# Design review: a minibinder for a DUF5130 domain

The target is a DUF5130 domain-containing protein from Actinomycetota.

Target sequence: MPSGDFFTTDEQNQIAKSIAAAEASSDLNFSLYVGELEEGRKDAIKLHKRLENSSATVLVCVDLQNHAIEIVTGSYASSTVDNQACRLAAVSMANAFAINDFVGGFNQAFSVLGAHAYRPKSMTDV

Starting binder: SWLRIEVQLRDEDTGERWRITFWFDISEEEADDEAYRRRILEEYEAEFRARLNPGIRPFVRVERD

All structures and binding outcomes here are computed predictions, untested by experiment.

1. Our model suggests that changing R to K at position 51 does not affect recognition of the target. In the binder's second helix, either residue rests against target L88 and has a backbone hydrogen bond with target N95. The two long, positive side chains seem interchangeable, and the starting design remains the current lead.

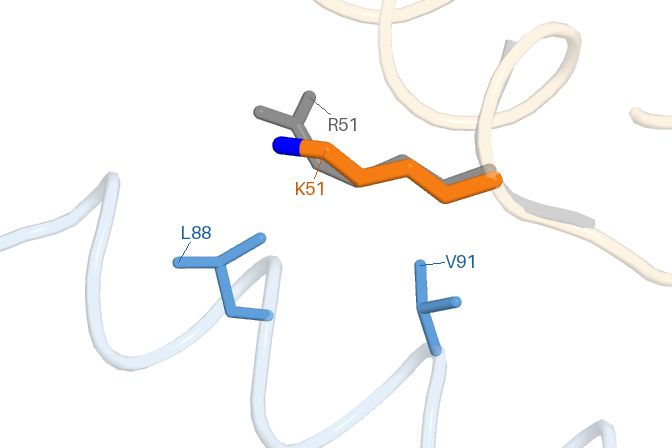
R to K at position 51 near target L88 and V91, with the old side chain gray, the new one orange and target residues blue. In every panel, a dashed line is a polar contact in that particular model; some don't hold up in repeat predictions, and the text doesn't count them.

2. With T to Q at position 21 and F to W at position 48, predicted binding holds. On the binder's second strand, residue 21 trades contacts with target R41 and E70 for backbone pairing with target I69 and I71. In the second helix, W48 keeps target V91 and meets A90 in place of R87. The rearrangement brings no net gain, and neither change is kept.

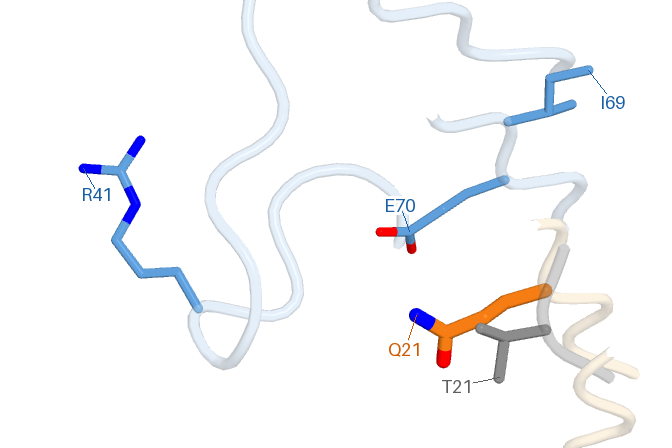
T to Q at position 21, with target R41, I69 and E70.

3. With D to W at position 11 and W to L at position 18, the computed affinity moves downward. Binder W18, on the second strand, spreads across target V62, L64, H67, A68, I69 and F97. Leucine reaches target A94 but gives up V62, L64 and F97, while binder E16 loses target H67. W11, on the first strand, settles against target A98. Losing the broad ring at 18 is the likely cost, though neither change is tested alone. Both are dropped.

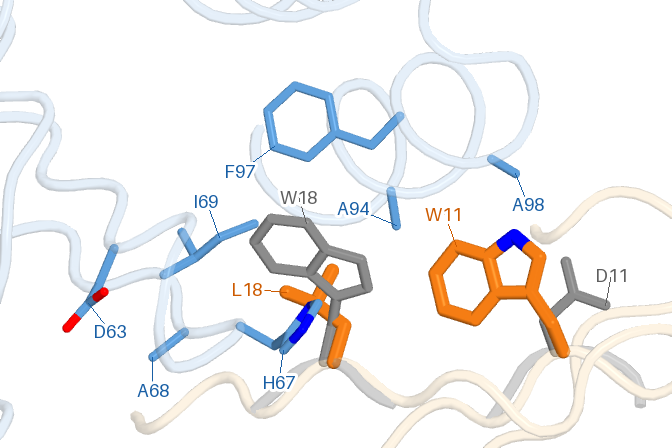
W to L at position 18 and D to W at position 11, with target residues including H67, I69, F97 and A98.

4. Combining F to L at position 22, Y to R at position 44 and E to R at position 47 appears inconsequential for predicted binding. L22, on the second strand, keeps target C86 and R87 and adds I71. Binder Y44 and E47 both engage target R87 from the second helix, whereas the arginines find no lasting partner, perhaps through charge repulsion. The binder shifts, and new packing by its W2 and I5 may compensate. The current lead stays.

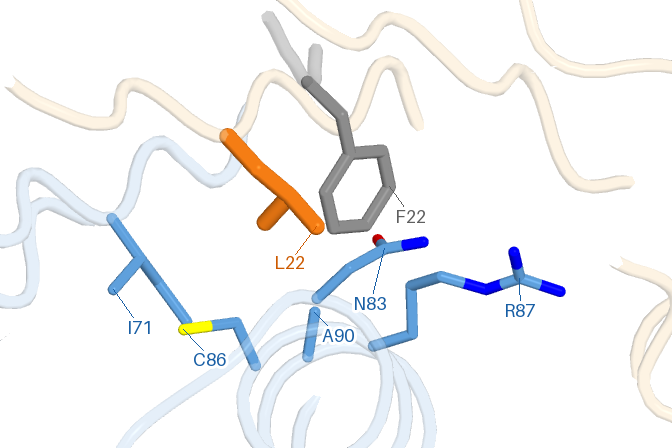
F to L at position 22, with target I71, N83, C86, R87 and A90.

5. Our model suggests that L to R at position 9, I to D at position 20 and L to N at position 52 together severely hinder recognition. The candidate cannot be placed reliably, so its contacts are unknown. In the current lead, second-strand I20 sits against target I69 and A90, while first-strand L9 and loop residue L52 only graze the target. Burying a charge at 20 is a plausible cause, but all three changes remove hydrophobic side chains and could also disturb the fold. None is kept.

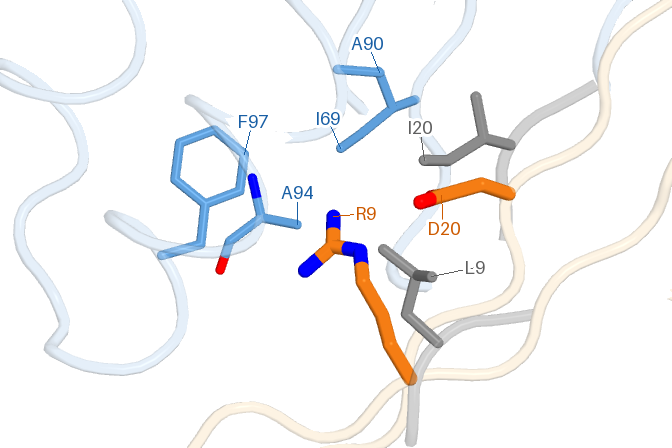
I to D at position 20 and L to R at position 9, laid onto the earlier design's pose beside target I69, A90, A94 and F97.

6. Predicted binding with Y to Q at position 44 worsens. Tyrosine both hydrogen bonds to target R87 and lies against it, while glutamine keeps only the bond. The lost packing may matter in this setting, and Y44 stays.

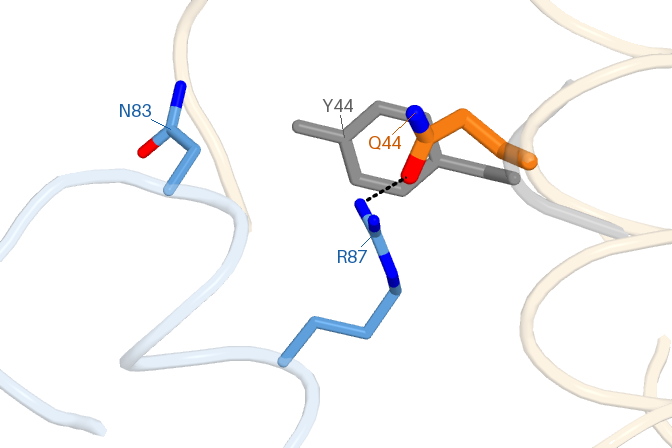
Y to Q at position 44, with target N83 and R87.

7. Under a change of E to Q at position 16, the modelled affinity barely moves. The second-strand glutamate hydrogen bonds to and packs against target H67, whereas glutamine only brushes H67, F97 and A98. That interaction seems dispensable, and the current lead is unchanged.

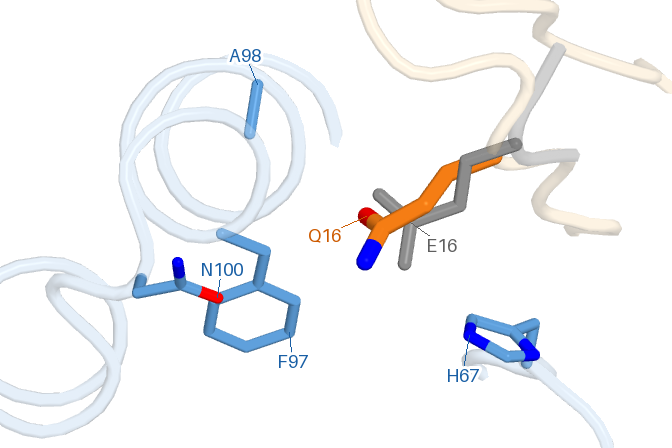
E to Q at position 16, with target H67, F97, A98 and N100.

8. Pairing Y to H at position 44 with N to S at position 53 appears detrimental to predicted binding. H44 preserves both the hydrogen bond and the packing with target R87. Loop residue 53 keeps its backbone bond with target N95 but exchanges packing there for further hydrogen bonding. These contacts do not establish which change is responsible, and the pair is dropped.

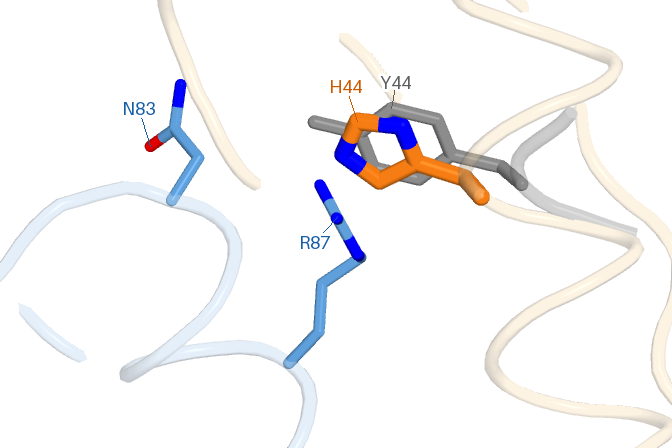
Y to H at position 44, with target N83 and R87.

9. Our model suggests that Y to E at position 44 hinders recognition of the target. Glutamate still lies against target R87 and replaces the hydrogen bond with a salt bridge, so the contacts alone do not explain the decline. Binder E47 already pairs with that arginine, and another acid nearby may be unfavorable. The starting design remains the current lead.

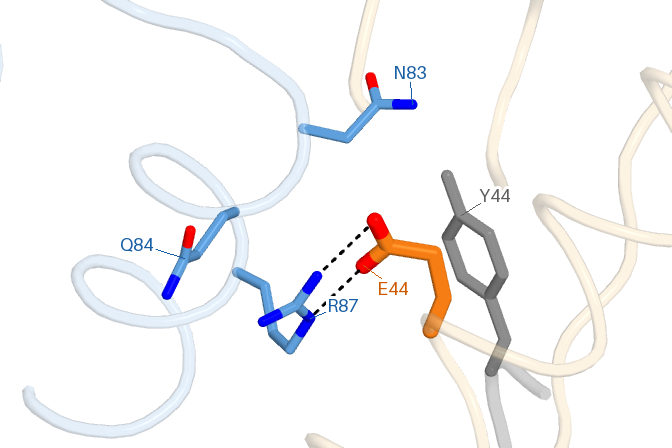
Y to E at position 44, with target N83, Q84 and R87.

10. With Y to H at position 44 and E to T at position 47, predicted binding improves. H44 rests against target R87 without tyrosine's hydrogen bond, and T47 keeps packing there while replacing the salt bridge with a hydrogen bond. Elsewhere, binder W2 gains target I45 and V72, and binder R17 gains a backbone bond with target H67, while contacts with target V62, E70 and R41 are lost. Compact polar residues may suit target R87 as a pair, but neither change can take sole credit. This candidate becomes the current lead.

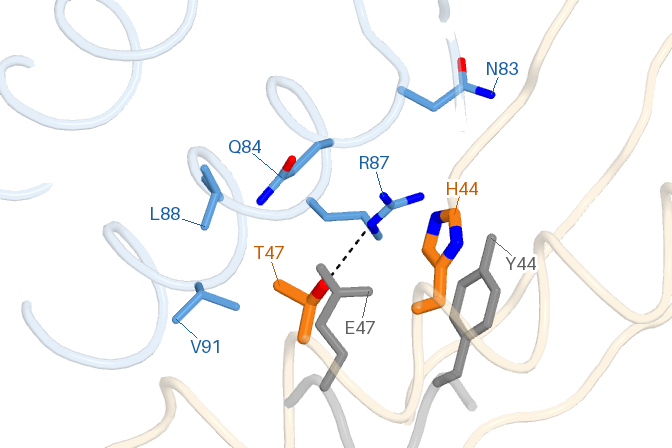
E to T at position 47 and Y to H at position 44, with target N83, Q84, R87, L88 and V91.

11. With E to T at position 16 and F to M at position 48, the expected affinity stays about level. T16 retains only a faint touch on target H67. M48 keeps target V91 and adds A90, suggesting that a flexible hydrophobic chain can stand in for the ring. Neither change is carried forward.

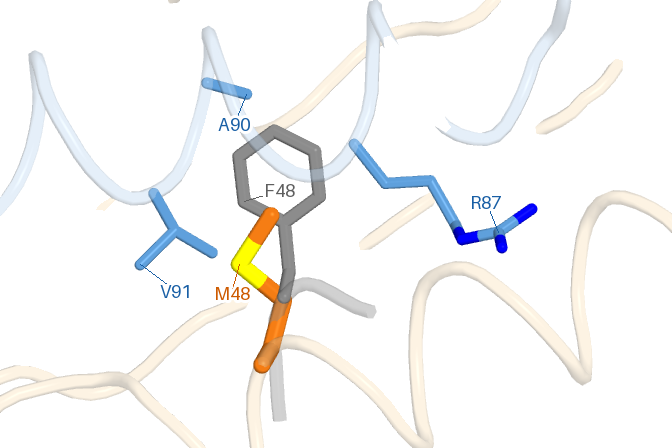
F to M at position 48, with target R87, A90 and V91.

12. The combination of W to I at position 2, F to H at position 24 and R to G at position 51 appears beneficial to predicted binding. On the first strand, I2 lets go of target I45 and V72. On the second, H24 gives up target T73 and C86 but adds a hydrogen bond to its packing against N83. G51 loses target L88 and V91 yet keeps the backbone bond with N95, and binder W18 regains target V62. The polar match at 24 may help, though it is not isolated. All three changes enter the current lead.

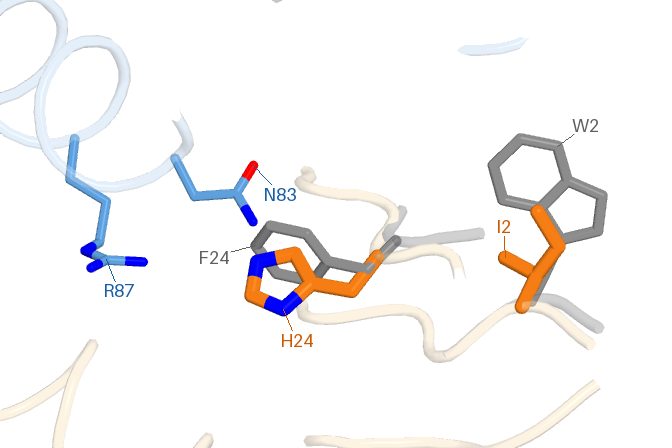
F to H at position 24 and W to I at position 2, with the old binder laid onto the new pose and target N83 and R87 shown.

13. Our model suggests that E to R at position 16, F to T at position 22 and I to Y at position 56 together greatly hinder recognition. R16 stays against target H67 but loses the hydrogen bond. T22 keeps target C86 and exchanges R87 for I71, while third-strand Y56 leans on target A98, which isoleucine only skims. Since leucine is tolerated at 22 in candidate 4, threonine may be too small or polar, although the other changes could contribute. The candidate is set aside.

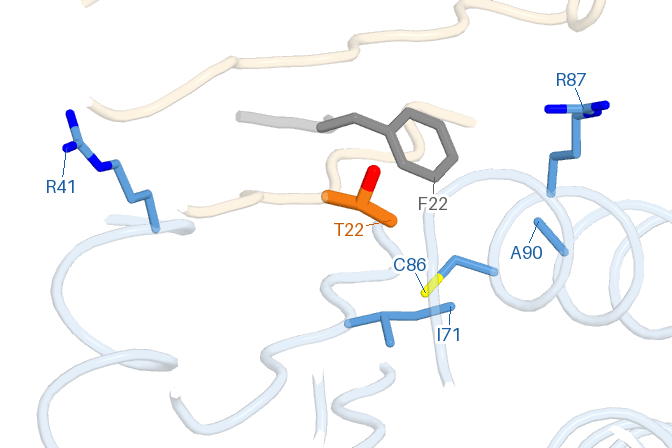
F to T at position 22, with target R41, I71, C86, R87 and A90.

14. Computed binding with I to L at position 26 improves. Neither side chain makes a lasting target contact from this second-strand position, so the effect is presumably indirect, perhaps through the binder's internal packing. Binder T47 gains a hydrogen bond to target R87, binder L52 settles against target V91, and binder T21 moves its packing from target R41 to E70. L26 joins the current lead.

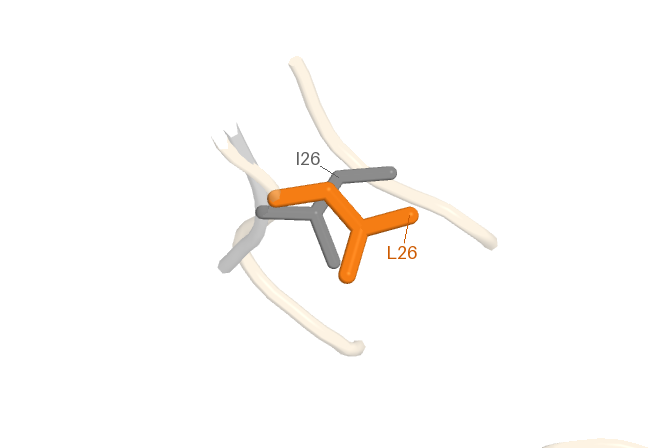
I to L at position 26, with no target residue near enough to be drawn.

15. With T to V at position 21, W to Y at position 23 and R to E at position 57, the predicted affinity moves downward. Valine lacks the hydroxyl that lets T21 hydrogen bond to target E70, and Y23 keeps target I45 but trades R41 for V72. Both pair with the target backbone, at I69, I71 and T73, yet this does not offset the losses. Third-strand E57, like the arginine before it, stays off the interface. Binder E6 also approaches the like-charged target E39, and binder W18 and L52 lose some packing, so several causes are possible. The current lead stays.

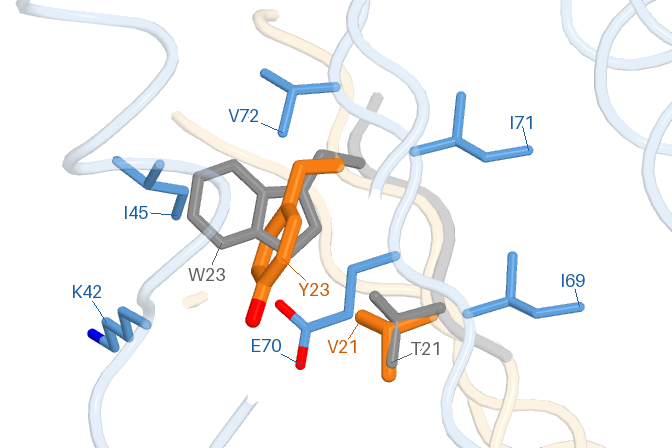
W to Y at position 23 and T to V at position 21, with the old binder laid onto the new pose near target I45, I69, E70, I71 and V72.

16. Changing I to W at position 20 appears highly detrimental to predicted binding. Tryptophan keeps target I69 and A90 and adds A94, so lost contact at this position is not the explanation. The rigid ring is probably too bulky for the space between the target's strand and helix. I20 is retained.

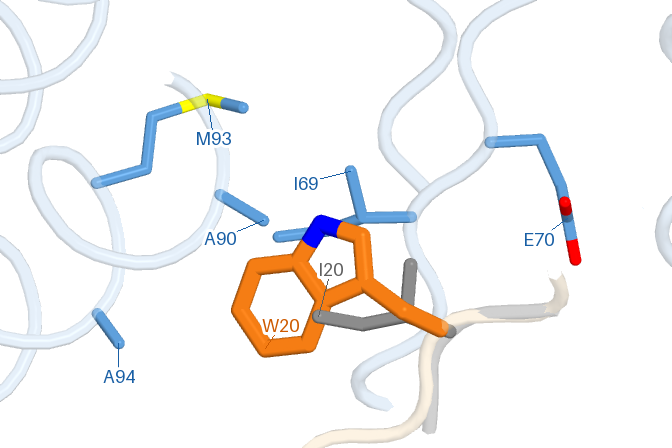
I to W at position 20, with target I69, E70, A90, M93 and A94.

17. Our model suggests that E to T at position 16 leaves recognition essentially unaffected. In the current lead, E16 only grazes target H67 and F97. Threonine sits more firmly against H67 without evident benefit, and the change is not adopted.

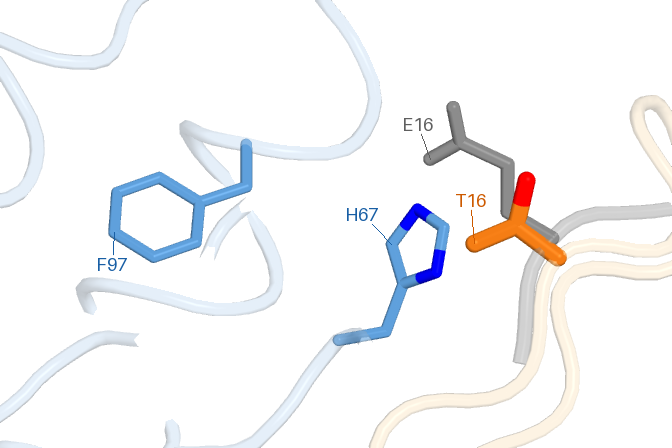
E to T at position 16, with target H67 and F97.

The best design overall is candidate 14, which has a confidently modelled interface and is predicted to bind far better than the start. It carries H44 and T47 from candidate 10, I2, H24 and G51 from candidate 12, and its own L26.

Final binder: SILRIEVQLRDEDTGERWRITFWHDLSEEEADDEAYRRRILEEHEATFRAGLNPGIRPFVRVERD

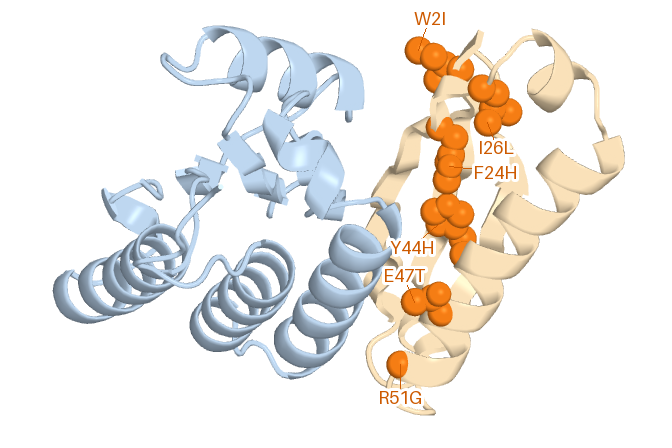
The whole final complex, with the target pale blue, the binder pale orange and side chains that differ from the start as orange spheres.

The predictions favor a binder that lays a strand along target H67 to E70, held by backbone bonds from binder R19, which also forms a salt bridge with target E70. Along that strand, they favor a broad aromatic at 18 for the patch around target L64 and F97, a medium aliphatic at 20 for target I69 and A90, and a sizable hydrophobic residue at 22 for target C86 and R87. The best design also offers a hydroxyl at 21 to target E70, a large ring at 23 to target R41 and I45, and a polar ring at 24 to target N83. Apart from the size limit at 20, these preferences rest on combined changes.

On the binder's second helix, the predictions favor H44 and T47 together around target R87, with a hydrophobic residue at 48 over target V91. Binder G51 and N53 make backbone bonds with target N95, and leucine is preferred to isoleucine at 26, away from the interface. Binder position 16 accepts E, Q or T. The clearest thing to avoid is a bulky ring at 20, followed by Q or E at 44 alongside binder E47. Less certainly, the predictions also argue against a charge at 20, a smaller residue at 18 and a small polar one at 22.